Fitting a nanobody to an archaeal methyltransferase domain

How can a protein grip a surface made mostly of loops, where oily side chains lie among charges of both signs? Covering the oily parts sheds water, but burying a charge without a partner costs energy. That is the problem this site poses to a nanobody. The target is an archaeal methyltransferase type 11 domain-containing protein. Every structure here is computed, and every verdict on binding is a prediction drawn from a modelled interface.

Target: MSKLEIGSGNKPKEGYLHFDIRNNVNADVVGDAKNLPFKDEEFSEVYSRFFLEHLFRKDAKIALREMYRVLKKEGTLEIIVPNIACFCKLFLNESGQKKEWALNKIYGFENYAEDHHYFGYDEETLKNFLIETGFREIERVKTEEQYLYLRAIK

Starting nanobody: QVQLQESGGGLVQPGGSLRLSCAASGLTISDAILSWYRQAPGKERELVATTSDARNFIQYADSVKGRFTISRDNAKNTVSLQMNSLKPEDTAVYYCNLITLGSGRWTKYWGQGTQVTVSS

The predicted pose of the binder on its target:
Amino acid sequence: MSKLEIGSGNKPKEGYLHFDIRNNVNADVVGDAKNLPFKDEEFSEVYSRFFLEHLFRKDAKIALREMYRVLKKEGTLEIIVPNIACFCKLFLNESGQKKEWALNKIYGFENYAEDHHYFGYDEETLKNFLIETGFREIERVKTEEQYLYLRAIK
Amino acid sequence: QVQLQESGGGLVQPGGSLRLSCAASGLTISDAILSWYRQAPGKERELVATTSDARNFIQYADSVKGRFTISRDNAKNTVSLQMNSLKPEDTAVYYCNLITLGSGRWTKYWGQGTQVTVSS
């Protein structure tokens, strides 16, 4: 029952095969999630935290189709992205450092090239992407407003 | 018991060619993800190329695209890296890497490395 983690950076989850586009994060497999080097239905679980927002919309849909492809039937996707609705509200209602922090959560930090956000998600948008990909039983598994933590079944 | 043995490294002039080979023993490579990595002095180890039989996958680092070709021979249980138009920047120790899927686990194997030196 193999488990895949996409884009987690320098601290991969225990028991997961770590896949990342970055050469310098000690990933087990380096590559582009738009074309995963795995067979159909290879993994029981796919976990992706703070990854999808770094892709253009079209590329994010391609990556989701690859996550779906490599999952076993009845396999689970867990996906976590910033909740753009939350940070838009913070931007409108706050000032100073909190307003600036909200901008960074919307556009990404500028510490390196992979830090930018190229698309934003609220719960409806992310659910619709997952439905369009073919996922079922999509639920928000945590109530934290700043992050969308969704689980879906293949 | 699983062993990866690289060969084919050496000294070559700029513009020259080398062919690296990695022979695996103790397992069959047909379902494995096979990669070449390299590490130059004072630098981090970096991916060069990856191949997998899944969807006939092949990927190259941008710095070697068009000059290097990864290939596999499942019958001989080997993966190779043809390196053409070599540059001094390609000087590094090249490592073979193999990842297999076990029951609920991935297993990763490394070779000992082979030196490639591109110098006039």
């Amino acid at each position: 029952m193999s488990k895949l983690e996409i884009g987690s950076g320098n601290k991969p989850k225990e028991g997961y095969l770590h896949f990342d586009i970055r050469n310098n994060v000690n990933a087990d497999v380096v590559g582009d999630a738009k074309n995963l080097p795995f067979k159909d239905e290879e993994f029981s679980e796919v976990y992706s935290r703070f990854f999808l927002e770094h892709l253009f919309r079209k590329d994010a849909k391609i990556a989701l189709r690859e996550m779906y492809r490599v999952l076993k039937k009845e396999g689970t996707l867990e996906i976590i992205v910033p909740n753009i609705a939350c940070f838009c509200k913070l931007f409108l209602n706050e000032s100073g450092q909190k307003k600036e922090w909200a901008l960074n959560k919307i556009y990404g930090f500028e510490n390196y090239a992979e830090d930018h956000h190229y698309f934003g998600y609220d719960e409806e948008t992310l659910k619709n992407f997952l439905i369009e990909t073919g996922f079922r039983e999509i639920e928000r598994v945590k109530t934290e407003e700043q992050y969308l933590y969704l689980r879906a079944i293949k | 018991q699983v062993q990866l043995q690289e060969s084919g490294g050496g000294l070559v002039q700029p513009g020259g060619s080398l062919r690296l080979s990695c022979a695996a023993s103790g397992l069959t490579i047909s379902d494995a993800i096979l990669s070449w990595y390299r590490q130059a002095p004072g630098k981090e180890r970096e991916l060069v190329a990856t191949t997998s039989d899944a969807r006939n996958f092949i990927q190259y680092a941008d710095s070697v695209k068009g000059r290097f070709t990864i290939s596999r021979d499942n019958a001989k249980n080997t993966v190779s890296l043809q390196m053409n138009s070599l540059k001094p920047e390609d000087t590094a120790v090249y490592y073979c890497n193999l990842i297999t899927l076990g029951s609920g686990r991935w297993t990763k194997y490394w070779g000992q490395g082979t030196q490639v030196t591109v110098s006039s």

Numbering runs sequentially along each chain, without an antibody scheme. Mutations are always in the binder, and each round builds on the working design, the best so far.

Problem, round 1: Do Phe57Leu, Gln59Phe and Trp106Tyr compromise predicted recognition of the target?

Solution: No, it is about the same. In CDR2, Leu57 keeps target Asn35 and Pro37 but loses Leu36, while Phe59 trades a hydrogen bond to the target's Val30 backbone for packing. In CDR3, Tyr106 still touches target Leu17 and adds a hydrogen bond to Asp28. Gains and losses may cancel, and the starting design stays.

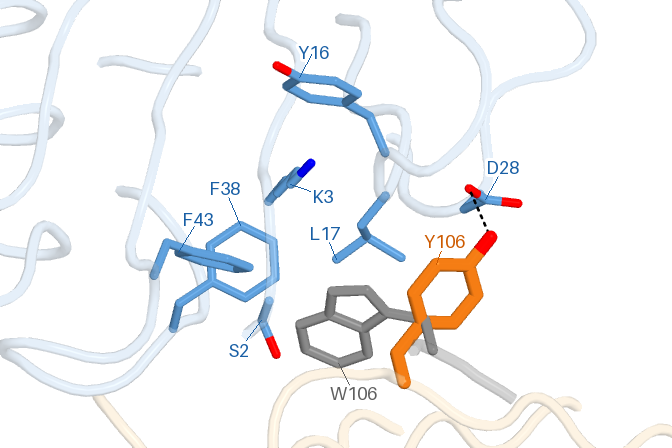
Trp106Tyr near target Leu17 and Asp28, with the old side chain gray, the new one orange and target residues blue. Only one of the repeated predictions is pictured each time, with dashes for its possible hydrogen bonds; the discussion ignores those that don't recur across predictions.

Problem, round 2: Is the nanobody a worse predicted binder after Ala54Glu, Phe57Tyr and Trp106Tyr?

Solution: Yes, it is worse, and none is kept. Ala54 in CDR2 rests on target Phe38 and Lys39; glutamate does too, but nears the like charge of Asp40. Tyr57 misses target Leu36, while Tyr106 hydrogen-bonds to Tyr16 and Asp28. Repulsion is a plausible cause, though not isolated.

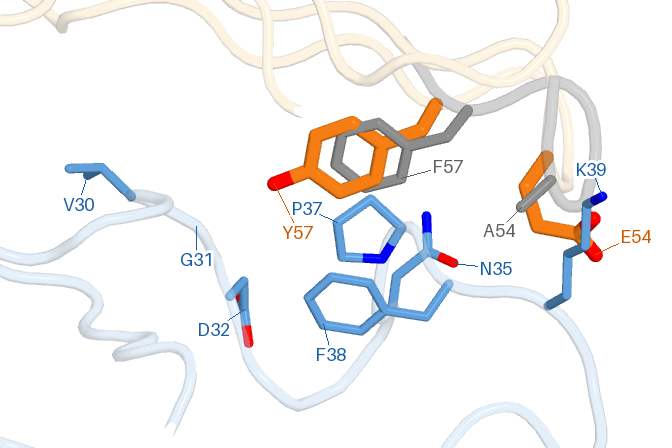
Phe57Tyr and Ala54Glu beside target Asn35, Pro37, Phe38 and Lys39.

Problem, round 3: Are Arg55Phe and Gly104Asp a predicted upgrade?

Solution: No, they are a steep downgrade and are dropped. No reliable complex emerges. Phenylalanine cannot reproduce the salt bridge from CDR2's Arg55 to target Glu66, and CDR3's Gly104, which only brushes target Met1 and Ser2, may supply needed flexibility. Either change could be responsible.

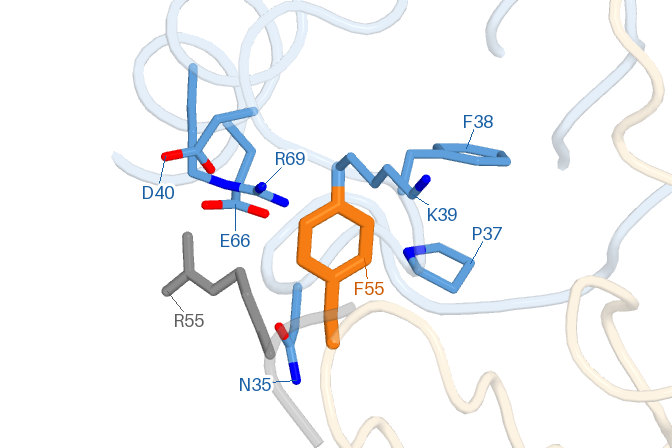
Arg55Phe with target Asp40, Glu66 and Arg69.

Problem, round 4: Would you expect Ala54Asp, Asn56Asp and Trp106Phe to push affinity up or down?

Solution: Down, in the prediction, so they are discarded. Asp54 forms a salt bridge with target Lys39, Phe106 packs against Tyr16 and Leu17, and position 56 stays off the target. But binder Ser52 loses its hold on target Pro37, and Phe57 leaves Asn35. The new ion pair apparently cannot make up for a loosened CDR2.

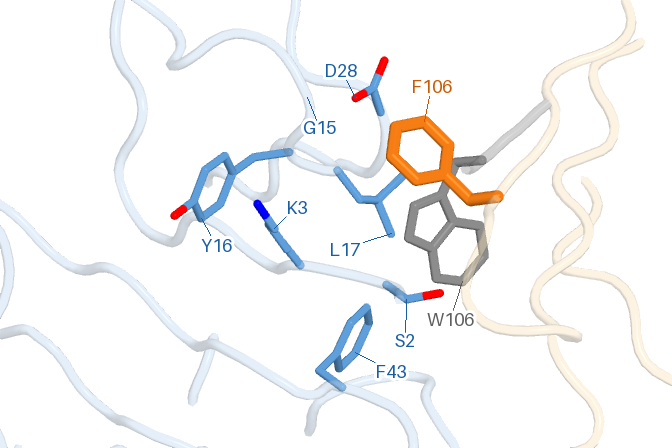
Trp106Phe beside target Tyr16 and Leu17.

Problem, round 5: Is predicted binding diminished in the Ser103Arg variant?

Solution: No, it is about level, and serine stays. This CDR3 residue grazes target Met1, and arginine finds no lasting partner. Binder Gly104 gains backbone hydrogen bonds to target Met1 and Ser2, without evident benefit.

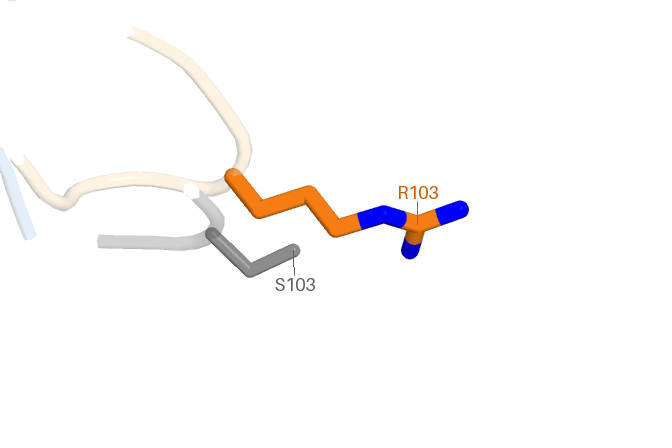
Ser103Arg, with the old binder laid onto the new pose and no target residue close enough to draw.

Problem, round 6: Do Leu101Gly, Gly104His and Lys108Asn compromise modelled recognition?

Solution: Yes, severely, and they are rejected. The variant has no trustworthy pose. These CDR3 changes remove the leucine lying against target Glu42, the lysine paired with target Asp28 and the flexible glycine, so blame cannot be assigned.

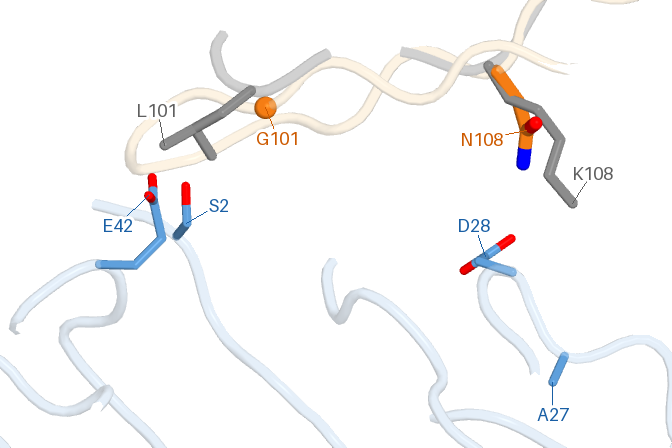
Leu101Gly and Lys108Asn laid onto the earlier design's pose, near target Glu42 and Asp28.

Problem, round 7: Is this a worse predicted binder after Trp106Arg?

Solution: No, it is about the same, so tryptophan remains. Arginine's long stem still lies on target Leu17, and its tip forms a salt bridge with Asp28. The ion pair may merely repay the loss of the ring and the cost of shedding water.

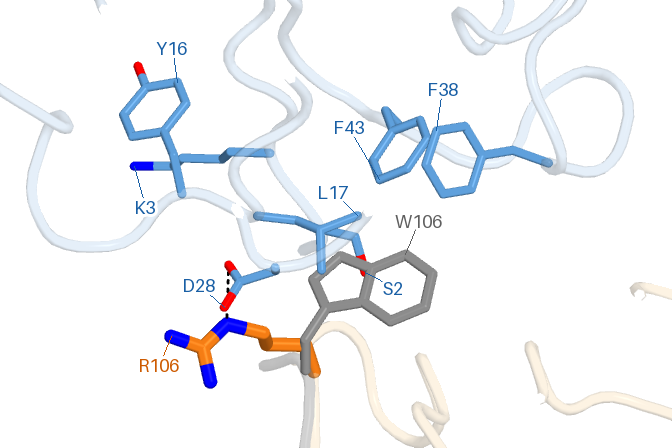
Trp106Arg near target Leu17 and Asp28.

Problem, round 8: Do Ala54Leu and Phe57Val upgrade predicted binding?

Solution: No, they downgrade it and are left behind. Leu54 reaches the same target residues as alanine, while short Val57 retains only Pro37. Binder Ser52 and Gln59 also lose their hydrogen bonds to the target backbone, which suggests that CDR2 sits less well.

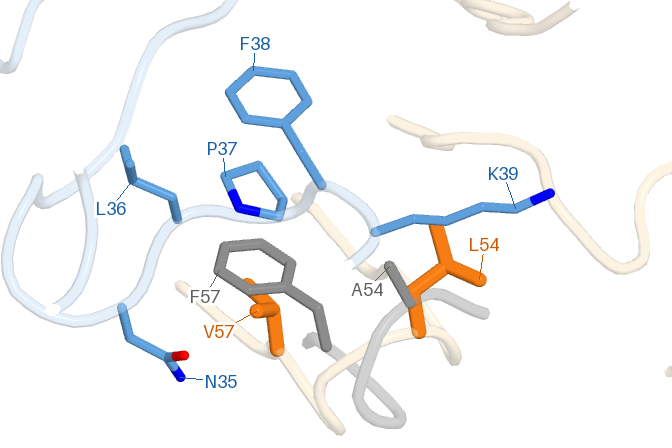
Ala54Leu and Phe57Val along the target loop from Asn35 to Lys39.

Problem, round 9: Which way does Arg105Thr push predicted affinity?

Solution: Neither way, it seems, and arginine stays. Both side chains only skim target Ser2, so this CDR3 position probably contributes little directly.

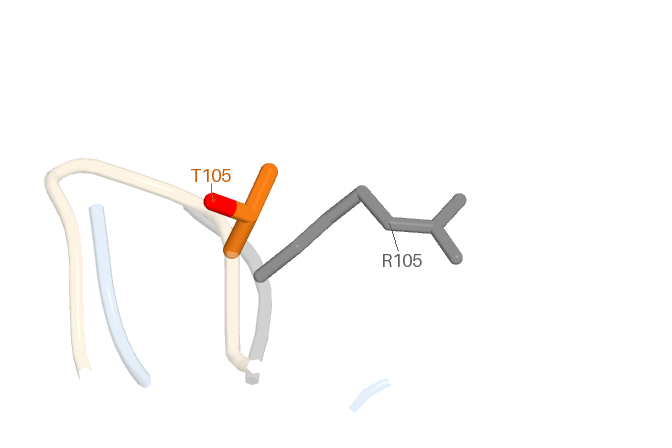
Arg105Thr, with no target residue close enough to draw.

Problem, round 10: Is modelled binding diminished by Arg55Trp and Gly104Leu?

Solution: Yes, greatly, and neither is kept. Again no dependable pose appears. As in round 3, a ring replaces the partner of target Glu66 while the glycine gains a side chain, so the two explanations remain entangled.

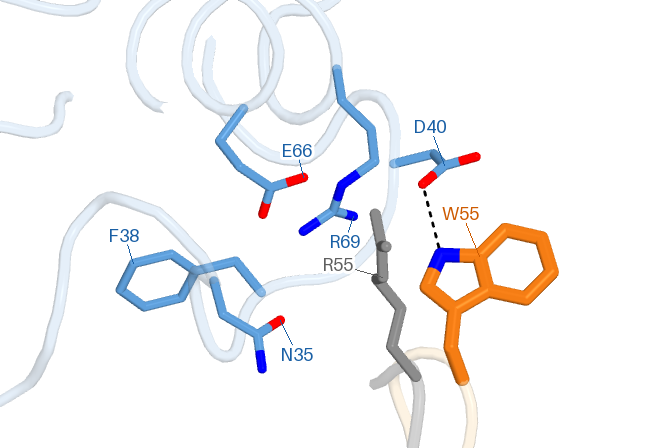
Arg55Trp with target Asp40, Glu66 and Arg69.

Problem, round 11: Does Phe57Tyr alone compromise predicted recognition?

Solution: No, recognition improves, and this becomes the working design. Tyrosine covers target Asn35, Leu36 and Pro37 just as phenylalanine does, while binder Ser52 loses some packing and Gln59 its hydrogen bond. The contacts do not explain the gain. The result does suggest that round 2 suffered from its other mutations or their combination.

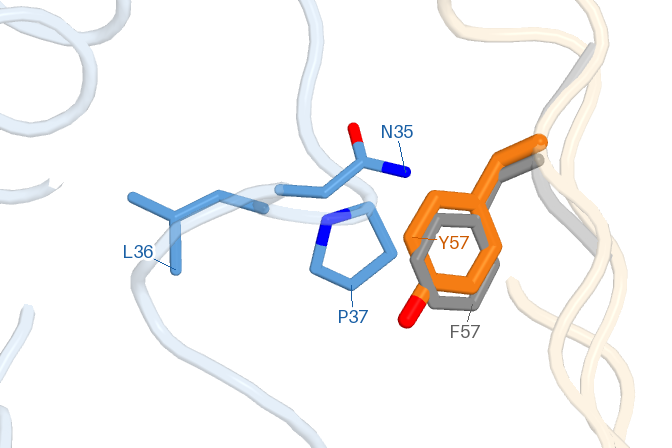
Phe57Tyr against target Asn35, Leu36 and Pro37.

Problem, round 12: Is the binder predicted to be worse after Tyr57Leu, Gly104Ala and Arg105Leu?

Solution: Yes, far worse, so the working design stands. Leu57 gives up target Leu36, Ala104 makes a backbone hydrogen bond to Met1, and Leu105 hardly reaches Ser2. These small shifts scarcely account for the drop. Leu57 is tolerated in round 1, which casts suspicion, without proof, on replacing Gly104.

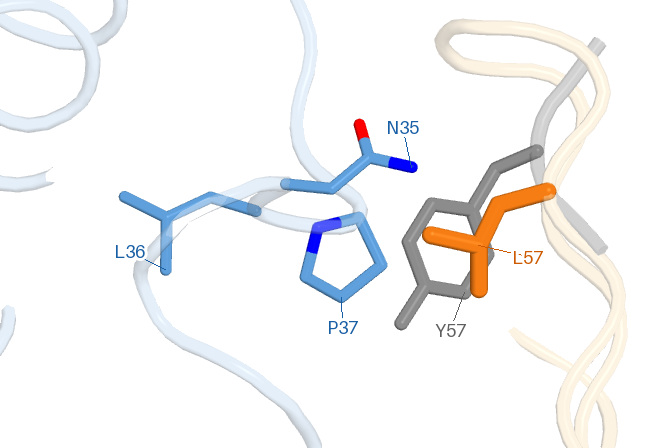
Tyr57Leu against target Asn35, Leu36 and Pro37.

Problem, round 13: Are Ala54Arg and Ile99Val an upgrade in predicted binding?

Solution: Yes, and both join the working design. Arg54 keeps the packing on target Phe38 and Lys39 and, despite the lysine's like charge, forms a salt bridge with Glu42. In CDR3, position 99 moves from target Asp28 to Val29, a better match for an oily side chain. Binder Arg55 gains a salt bridge to target Asp40, though Leu101 eases off Glu42. Improved charge pairing may help, but the two mutations share the credit.

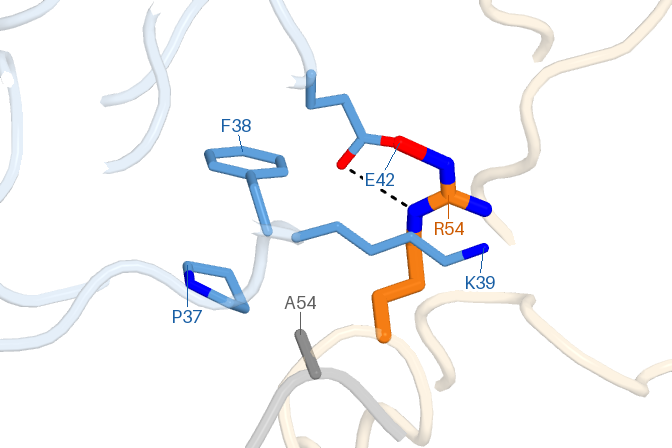
Ala54Arg near target Phe38, Lys39 and Glu42.

Problem, round 14: Would you guess that Tyr57Asn moves affinity up or down?

Solution: Sharply down, by prediction, and tyrosine stays. Asparagine hydrogen-bonds to the side chain and backbone of target Asn35, but packs only on Pro37. Such bonds must compete with water, and seem a poor exchange for a large, mostly nonpolar surface.

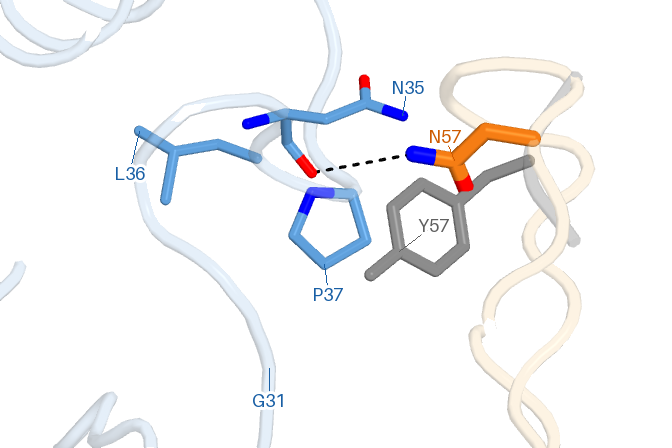
Tyr57Asn beside target Asn35, Leu36 and Pro37.

Problem, round 15: Is predicted binding diminished in the Tyr57Trp and Gln59Leu variant?

Solution: Yes, heavily, and it is set aside. Trp57 hydrogen-bonds to the target's Asn35 backbone but loses Leu36. Leu59 settles on target Gly31, where glutamine makes only a glancing touch, and binder Arg55 loses its salt bridge to target Asp40. The bulkier ring may displace CDR2, though the leucine could also be at fault.

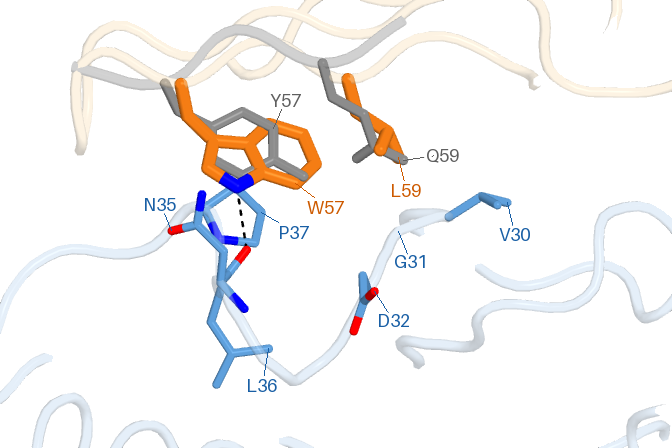
Tyr57Trp and Gln59Leu near target Gly31, Asn35, Leu36 and Pro37.

Problem, round 16: Does Tyr57Met compromise modelled recognition?

Solution: No, it is essentially unaffected, and tyrosine is retained. Methionine packs only on target Pro37, but binder Ile33 and Ser52 close in on that proline too. Asparagine draws similar help yet fares far worse, so nonpolar character may matter more here than a ring.

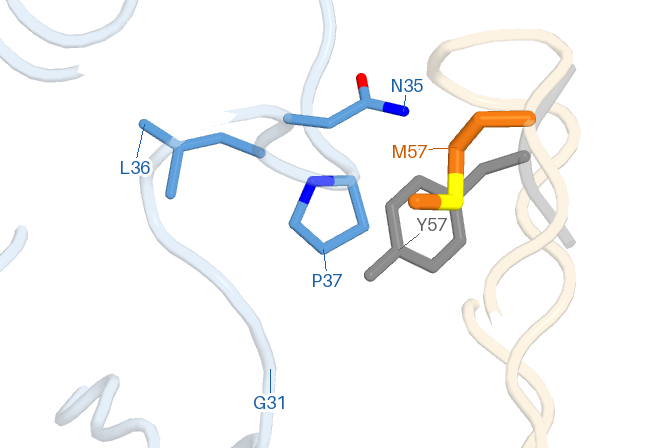
Tyr57Met beside target Asn35, Leu36 and Pro37.

Problem, round 17: Is this a worse predicted binder after Asp53Tyr, Thr100Arg and Leu101Lys?

Solution: No, it is better, and all three are adopted. In CDR2, Asp53 has no stable contact, whereas tyrosine lies on target Phe38 and Lys39 and hydrogen-bonds to Glu42. Lys101 turns a faint touch into a hydrogen bond with target Ser2 and a salt bridge with Glu42, despite nearby Lys72. Position 100 remains unengaged, and binder Asp31 loses its salt bridge to target Lys39. Partnering Glu42 plausibly helps, though no mutation is tested alone.

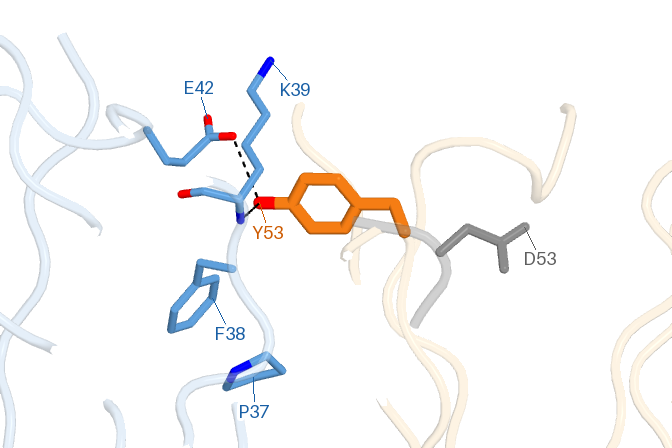
Asp53Tyr near target Phe38, Lys39 and Glu42.

The best design overall carries Asp53Tyr, Ala54Arg, Phe57Tyr, Ile99Val, Thr100Arg and Leu101Lys. It is predicted to bind far better than the start, with a confidently modelled interface.

Final nanobody: QVQLQESGGGLVQPGGSLRLSCAASGLTISDAILSWYRQAPGKERELVATTSYRRNYIQYADSVKGRFTISRDNAKNTVSLQMNSLKPEDTAVYYCNLVRKGSGRWTKYWGQGTQVTVSS

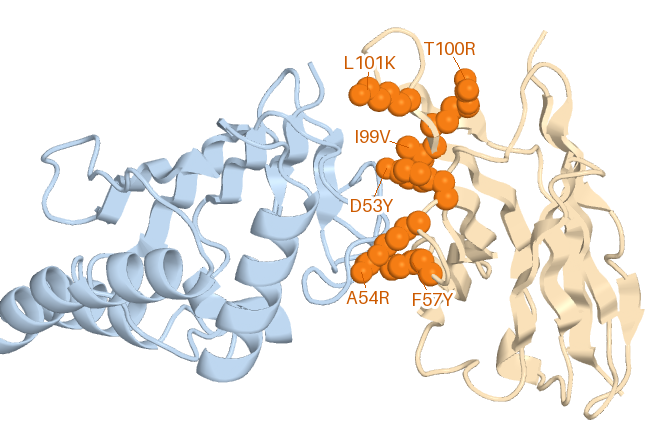
The whole final complex, with the target pale blue, the binder pale orange and side chains that differ from the start as orange spheres.

What does this target want? The predictions favor covering its loop from Asn35 to Lys39 with binder Ile33, Ser52, Tyr53 and a sizeable, mostly nonpolar residue at 57, either tyrosine or methionine. They also favor positive partners for its acids: in the final model, binder Arg54 has shifted to target Glu66, Lys101 pairs with Glu42, and Lys108 with Asp28. Nonpolar contacts complete the interface, with binder Val99 on target Val29, framework Tyr37 and Leu47 on Val30, and Trp106 on Leu17, Phe38 and Phe43, although position 106 accepts arginine earlier on.

The predictions argue against a small polar residue at 57. More tentatively, since these changes never come alone, they discourage acids at 54, rings in place of Arg55, removing Lys108 and any replacement of Gly104.